A binder for this site on a serine hydrolase from Neisseriaceae had to satisfy two kinds of chemistry at once. Leucine, methionine and tyrosine side chains offered nonpolar surface to cover, but they lay among charged residues and exposed backbone groups that are costly to bury without a partner.

The target sequence was: MQSQELEDLTLLLVRDADEAEMWIDRWAVSYPTVRTTAASRSQSIDEWQRRIQTAWEQIHSQNVAVVAHGAGVSAWLAWLYRADILSQRRVRNIILAAPLQTAFPDDAEHTFQRVRCPCRTALVVGRDDSDCPEEWAGRQAQVWRATLLAAPQAGRLNGPLQGWQWGMKLMQEMLLA

The starting design, a 79-residue minibinder, was: NDEYKEALKVLLRMFIRNLIDKIKEYLKKLKEIDESKGEDGEEKKKKIIKEFEFYLEDFITFMRFNIPRAVLEEIKEKQ

Structure prediction before any mutation:
């Protein structure tokens, strides 16, 4: 991202509403310009789209970098599927952290198998994450146009990671690329 | 390479400005607790200080990744 674009950047954080406080909530405090929202796996696609749209409307920056975790990945992708081209052009980087296979309802397969990320996207999975099986994650990375990355931390990336230094480095490398 | 350096300088500047704003924010919170004279003032102050310590930890982590690189690039340019 060019230096002028970084001056007009908002980090959009889409946390999983069903999780306790974790690294993404610390990023909400530590990053300079941030907008946060949350999504639960129990919500409908329409509710996910509304929540993301409400947060999106509060972002006035021309450039947006997105970080979504767990059920937040489902909500982000549901909104992205419906987003217009002008909105999609504002999205410059995407990190999809530890998506939950069970947070992708079968009756919405047409949405989640047709959505494509419009920019550099990392799909980050933890070691031995039973809620994000490796084969499923590999297929979804291809569908969503994401690069599959294995984080060295275990599970759903919701454990005691503090500020998640590995993820901070990834985000900064993607922003400076 | 020059564009990478300029982007890094912008990002570092944004984080430093944010640090200054956070210091002001937390000092204000501590002052407000003192002025309220509430019974649990010391416990509230401990929570505010701990929140600021978490912020500083994350800020230091970010700077550890970026400041040494920025310094090395400037040294190379002056040669």
């Amino acid at each position: 991202m060019q230096s002028q674009e970084l001056e007009d950047l908002t980090l959009l954080l889409v946390r999983d509403a069903d999780e306790a406080e974790m690294w993404i909530d610390r990023w909400a405090v530590s990053y300079p310009t941030v907008r946060t929202t949350a999504a639960s796996r129990s919500q409908s696609i329409d509710e996910w789209q509304r929540r993301i749209q409400t947060a999106w409307e509060q972002i006035h920056s021309q450039n947006v970098a997105v970080v979504a975790h767990g059920a937040g990945v489902s909500a982000w992708l549901a909104w992205l599927y419906r987003a217009d081209i002008l909105s999609q052009r504002r999205v410059r980087n995407i990190i999809l952290a530890a998506p939950l296979q069970t947070a992708f309802p079968d009756d919405a397969e047409h949405t989640f198998q047709r959505v494509r990320c419009p920019c550099r996207t990392a799909l980050v999975v933890g070691r031995d994450d039973s809620d994000c099986p490796e084969e499923w994650a590999g297929r979804q990375a291809q569908v969503w146009r994401a690069t599959l990355l294995a984080a060295p931390q275990a599970g759903r990336l919701n454990g005691p990671l503090q500020g998640w230094q590995w993820g901070m480095k990834l985000m900064q490398e993607m922003l400076l690329a | 390479n020059d564009e990478y350096k300029e982007a890094l300088k912008v990002l570092l500047r944004m984080f430093i400005r944010n640090l200054i704003d956070k210091i002001k924010e937390y000092l204000k919170k501590l002052k407000e607790i003192d002025e309220s004279k509430g019974e649990d003032g010391e416990e509230k102050k401990k929570k505010i200080i701990k929140e600021f310590e978490f912020y500083l930890e994350d800020f230091i982590t970010f700077m550890r990744f970026n400041i040494p690189r920025a310094v090395l690039e400037e040294i190379k340019e002056k040669q």

Two binder helices met the target, and each variant was made from, and compared with, the best design so far, called the working design. All structures and binding effects were computed rather than measured.

The first variant changed binder Tyr4 to Trp, Asn18 to Lys and Phe65 to Tyr. Tyr4 had rested on target Leu176 and Phe65 on target Lys169, while Asn18 had touched target Pro32 and hydrogen-bonded to the Ser30 backbone. The combination was predicted to impair binding severely. No reliable complex emerged, and no single substitution could be blamed.

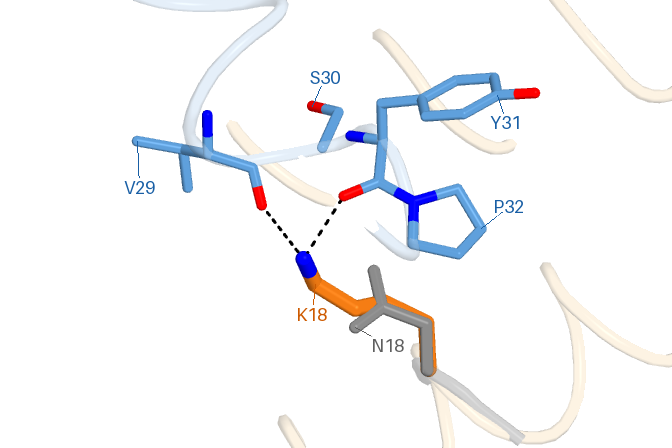
Binder Asn18 to Lys beside target Ser30 and Pro32, with the old side chain gray, the new one orange and target residues blue. Each close-up shows one of several predicted models, with close polar atoms joined by dashes; a bond that most other predictions lack is treated as absent in the text.

Binder Asp58 to Pro replaced a second-helix residue that had formed a salt bridge with target Arg26 and touched Met168. The predicted effect was strongly negative. Proline lay against target Arg26, Ser30 and Met168, and hydrogen bonds appeared elsewhere, but the salt bridge was gone. That loss probably mattered, as may proline's inability to donate a helical backbone hydrogen bond.

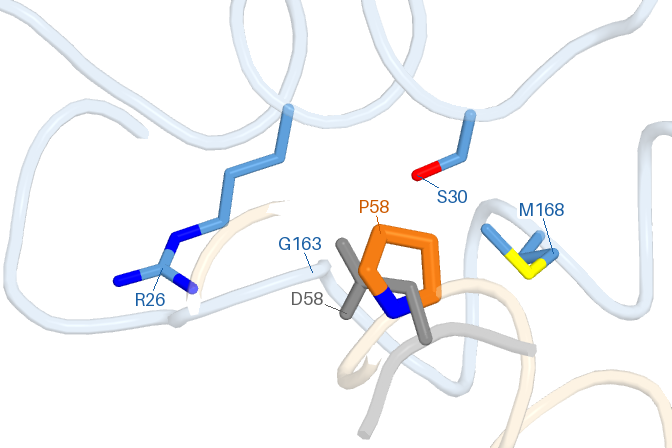
Binder Asp58 to Pro, with target Arg26, Ser30 and Met168.

In the binder's first helix, Ala7 to Val enlarged a side chain that had sat against target Ser3. This variant was a far poorer predicted binder. It could not be placed confidently on the target, perhaps because valine branches close to the backbone, which can crowd a neighbor and suits helices less well.

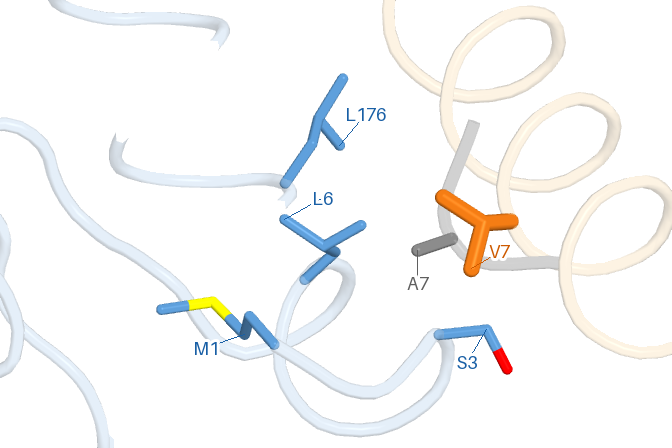
Binder Ala7 to Val among target Met1, Ser3, Leu6 and Leu176.

Binder Lys22 to Gln altered a residue that had leaned on target Val29. The substitution was expected to hurt binding greatly. Glutamine only grazed Val29, although binder Asn18 gained a hydrogen bond to that residue's backbone. Lysine's longer hydrocarbon stem may cover valine better, but the contacts hardly explained so large an effect.

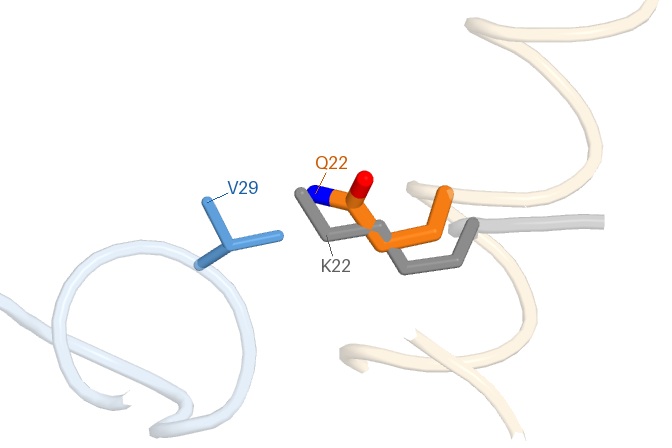
Binder Lys22 to Gln next to target Val29.

The next variant combined binder Leu8 to Tyr, Phe15 to Arg and Tyr55 to Arg. On the target, the old residues had respectively covered Leu176, the Tyr31 and Pro32 pair, and the Val29 and Ser30 pair. Together the substitutions were predicted to be very harmful. No dependable binding mode remained, plausibly because charges had replaced rings over largely nonpolar surface, though the individual effects were not separated.

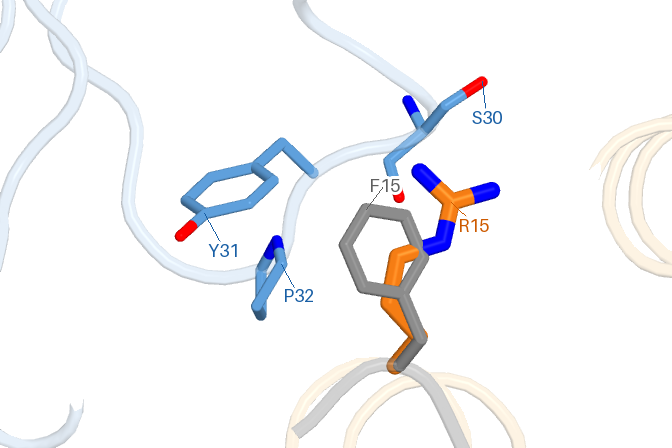
Binder Phe15 to Arg, with target Ser30, Tyr31 and Pro32.

Binder Glu3 to Ile, Ala7 to Met and Phe62 to Asn followed. Glu3 had touched target Gln2 and hydrogen-bonded to the side chain and backbone of Ser3; Ala7 had met the same serine, and Phe62 target Gln172. Predicted binding deteriorated sharply. The complex was too uncertain to interpret, but isoleucine could not have kept the glutamate's hydrogen bonds, and asparagine offered much less nonpolar surface than phenylalanine.

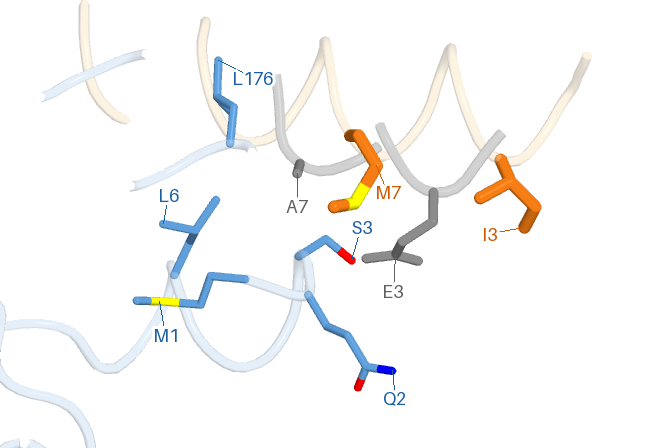
Binder Ala7 to Met and Glu3 to Ile near target Gln2 and Ser3, with the variant laid onto the earlier design's pose.

Another variant carried binder Ala7 to Asn, Glu57 to Asn and Asn66 to Gln. Ala7 had contacted target Ser3, Glu57 had paired with target Arg26, and Asn66 had hydrogen-bonded to target Gln172. The set was predicted to impair binding greatly and gave no trustworthy arrangement. Removing a negative charge beside the arginine was one possible cause.

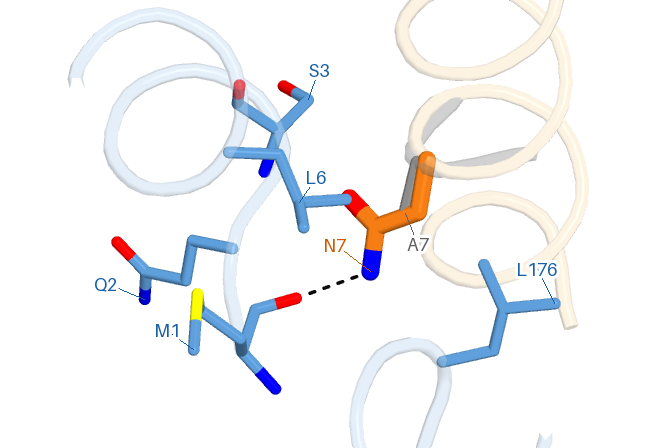
Binder Ala7 to Asn, with target Met1, Gln2, Ser3 and Leu6.

Binder Phe62 to Ile exchanged the ring that had rested on target Gln172 for a smaller aliphatic group. This was predicted to improve binding, and the variant became the working design. Isoleucine met target Tyr31 and Met168 instead. Binder Asp58 gained packing against target Arg26 and a hydrogen bond to Ser30, while binder Thr61 lost its packing against target Met168. The compact side chain probably fitted this nonpolar patch better and let the nearby aspartate settle in.

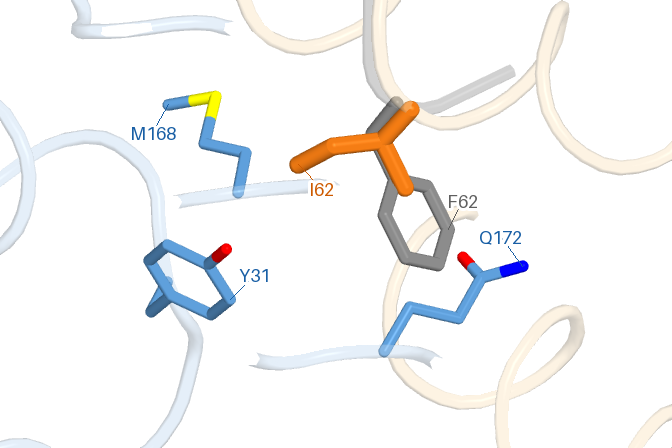
Binder Phe62 to Ile among target Tyr31, Met168 and Gln172.

On that background came binder Glu3 to Asp, Ala7 to Arg and Phe15 to Tyr. Glu3 had engaged target Gln2 and Ser3, Ala7 target Ser3, and Phe15 target Tyr31 and Pro32. The combination was predicted to be harmless but offered no gain, and it was not kept. Aspartate lost steady contact, whereas arginine reached target Gln2, Ser3 and Leu176, hydrogen-bonding to the leucine's backbone. Tyrosine retained the old ring's partners. The new contacts may have offset the losses, which included some packing elsewhere.

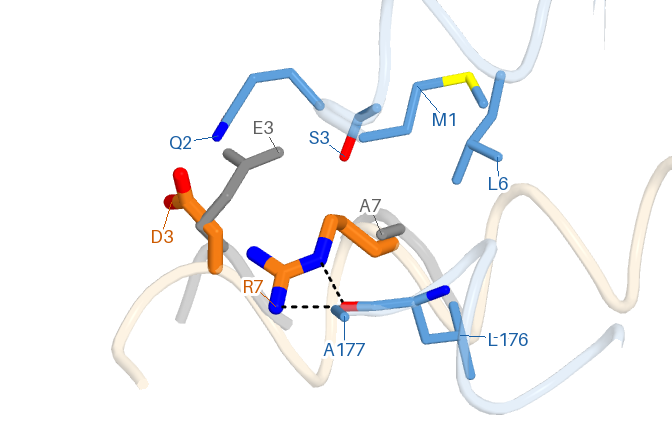
Binder Ala7 to Arg and Glu3 to Asp, with target Gln2, Ser3 and Leu176.

Binder Tyr4 to Trp, Asn18 to Gln and Glu57 to Asp were then made together. Their respective target partners had been Leu176, the Ser30 backbone with Pro32, and Arg26. The result was a much poorer predicted binder, with no well-defined complex. Each substitution preserved chemical class, suggesting that size or reach mattered at one or more of these positions.

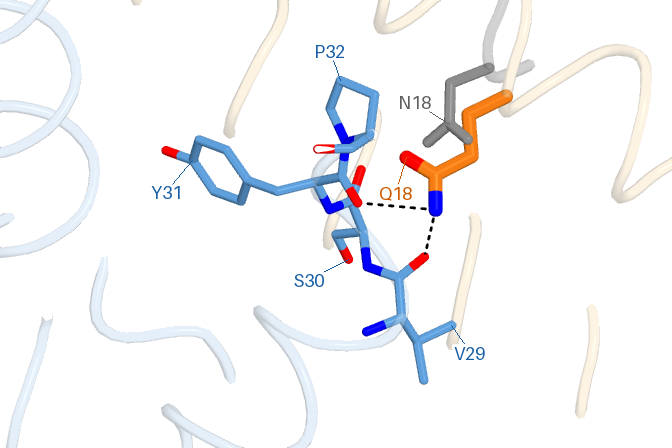
Binder Asn18 to Gln beside target Val29, Ser30, Tyr31 and Pro32.

A further variant joined binder Tyr26 to Leu, Asp58 to Trp and Ile62 to Leu. Tyr26 had brushed target Val29, Asp58 had engaged target Arg26, Ser30 and Met168, and Ile62 had covered target Tyr31 and Met168. The predicted effect was large and negative. The binder shifted, with tryptophan spreading over target Trp27, Ser30, Tyr31, Met168 and Met171. Binder Leu62 moved to target Gln172, and binder Leu26 had no stable partner. Neither position 57 nor 58 of the binder now formed a salt bridge to target Arg26, a loss that the added packing apparently could not repay.

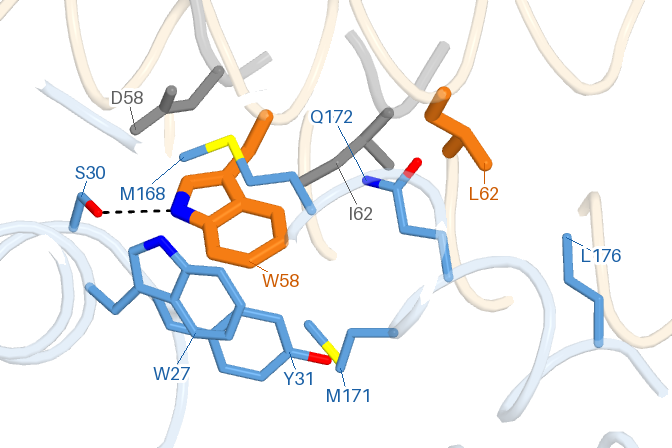
Binder Asp58 to Trp and Ile62 to Leu near target Trp27, Tyr31, Met168 and Gln172, with the old binder laid onto the new pose.

Binder Tyr55 to Trp enlarged the ring lying over target Val29 and Ser30. This substitution alone was predicted to be highly harmful. No convincing placement was found, possibly because the broader indole could not fit where tyrosine had.

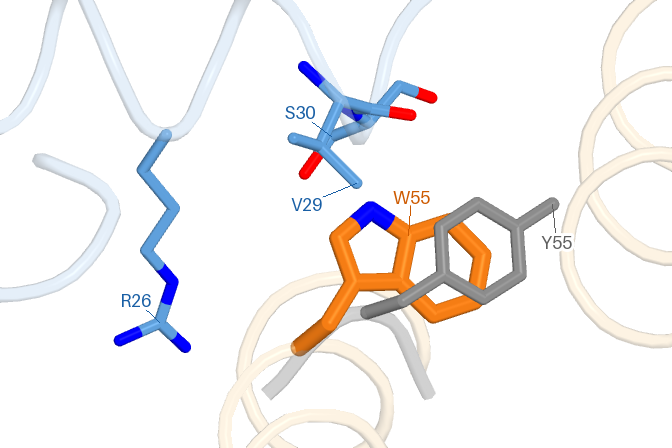
Binder Tyr55 to Trp near target Arg26, Val29 and Ser30, with the variant laid onto the earlier design's pose.

Binder Glu6 to Leu changed a residue that had only skimmed target Ser3. Predicted binding was essentially unchanged, and the working design was retained. Leucine made fuller contact with the serine, but covering a small polar residue presumably brought little reward.

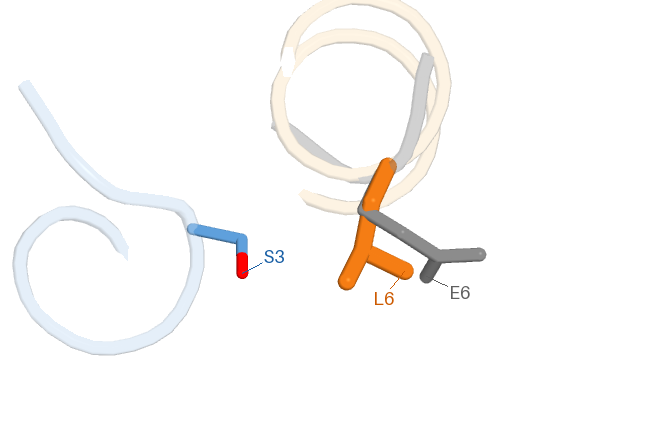
Binder Glu6 to Leu next to target Ser3.

Binder Ala7 to Asn was next combined with Gly41 to Lys and Asn66 to Leu. Ala7 had touched target Ser3, Gly41 had lacked a steady target partner, and Asn66 had hydrogen-bonded to target Gln172. The set was predicted to be helpful, and all three substitutions entered the working design. The new asparagine hydrogen-bonded to the backbone of target Met1 and Ser3 and lay against Ser3 and Leu6. The lysine remained out of contact, and the leucine only grazed target Gln172 and Leu176. Binder Leu8 gained contact with target Leu176, and binder Leu11 with target Leu6 and Leu175. Better seating of the first helix may have contributed, as may the greater helix preference of lysine and leucine, but no substitution could be credited alone.

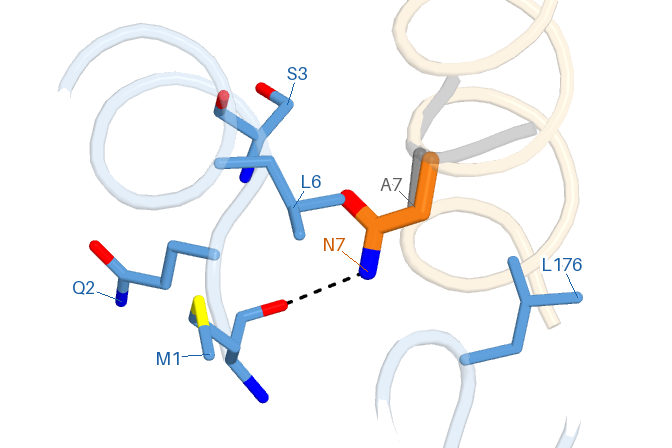
Binder Ala7 to Asn among target Met1, Ser3, Leu6 and Leu176.

The following variant introduced binder Asn18 to Tyr, Thr61 to Phe and Arg69 to Trp. Asn18 had met the target's Ser30 backbone and Pro32, Thr61 had hydrogen-bonded to target Gln165 and touched Met168, and Arg69 had made no lasting contact. These changes were expected to hurt binding badly. Tyrosine hydrogen-bonded to the backbone of target Val29 and Tyr31, phenylalanine kept threonine's packing without its hydrogen bond, and tryptophan found no partner. Binder Lys22 lost a hydrogen bond to target Val29, and binder Val10 and Leu11 lost some packing, suggesting that the added bulk disturbed the first helix's fit.

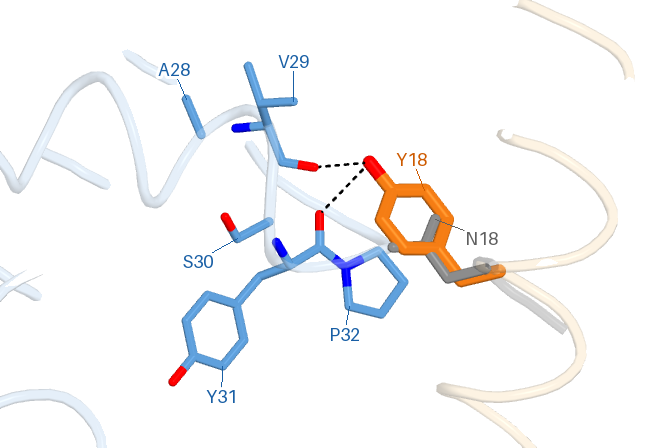
Binder Asn18 to Tyr, with target Val29, Ser30, Tyr31 and Pro32.

Binder Glu3 to Gln neutralized a residue that had touched target Gln2 and hydrogen-bonded to its backbone. The predicted effect was negligible, and the substitution was not adopted. Glutamine kept the packing but not the hydrogen bond, which therefore seemed to contribute little.

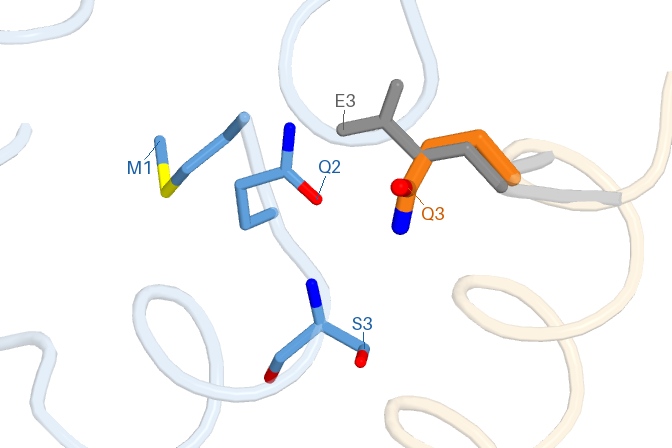
Binder Glu3 to Gln beside target Met1, Gln2 and Ser3.

The best design overall carried Phe62 to Ile, Ala7 to Asn, Gly41 to Lys and Asn66 to Leu. It was a far better predicted binder than the starting design, with a confidently modelled interface.

Its sequence was: NDEYKENLKVLLRMFIRNLIDKIKEYLKKLKEIDESKGEDKEEKKKKIIKEFEFYLEDFITIMRFLIPRAVLEEIKEKQ

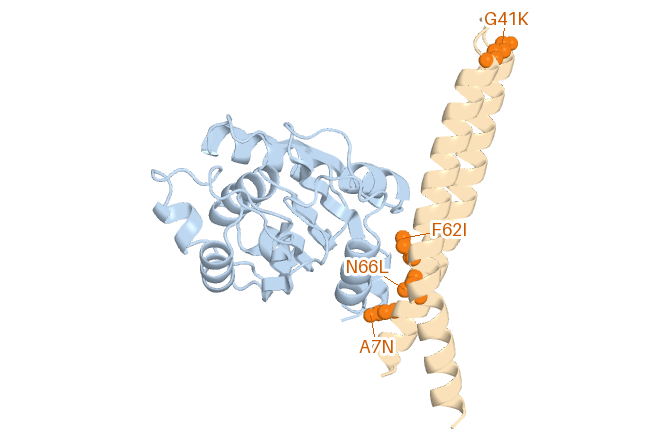
The whole final complex, with the target pale blue, the binder pale orange and side chains that differ from the start as orange spheres.

Overall, the predictions favored closely fitted nonpolar side chains flanked by polar partners. On the binder's second helix, this meant compact Ile62 against target Tyr31 and Met168, acidic Glu57 and Asp58 facing target Arg26, Tyr55 over target Val29 and Ser30, and Thr61 hydrogen-bonding to target Gln165. On its first helix, Tyr4, Leu8, Val10 and Leu11 covered the target's leucines, Phe15 covered target Tyr31 and Pro32, and Asn7, Asn18 and Lys22 hydrogen-bonded to target backbone. Binder positions 3 and 6 tolerated some change. Single substitutions argued against valine at binder position 7, glutamine at 22, tryptophan at 55 and proline at 58. Less directly, because the evidence came from combinations, the predictions also disfavored replacing binder Asn18 or shortening or neutralizing binder Glu57.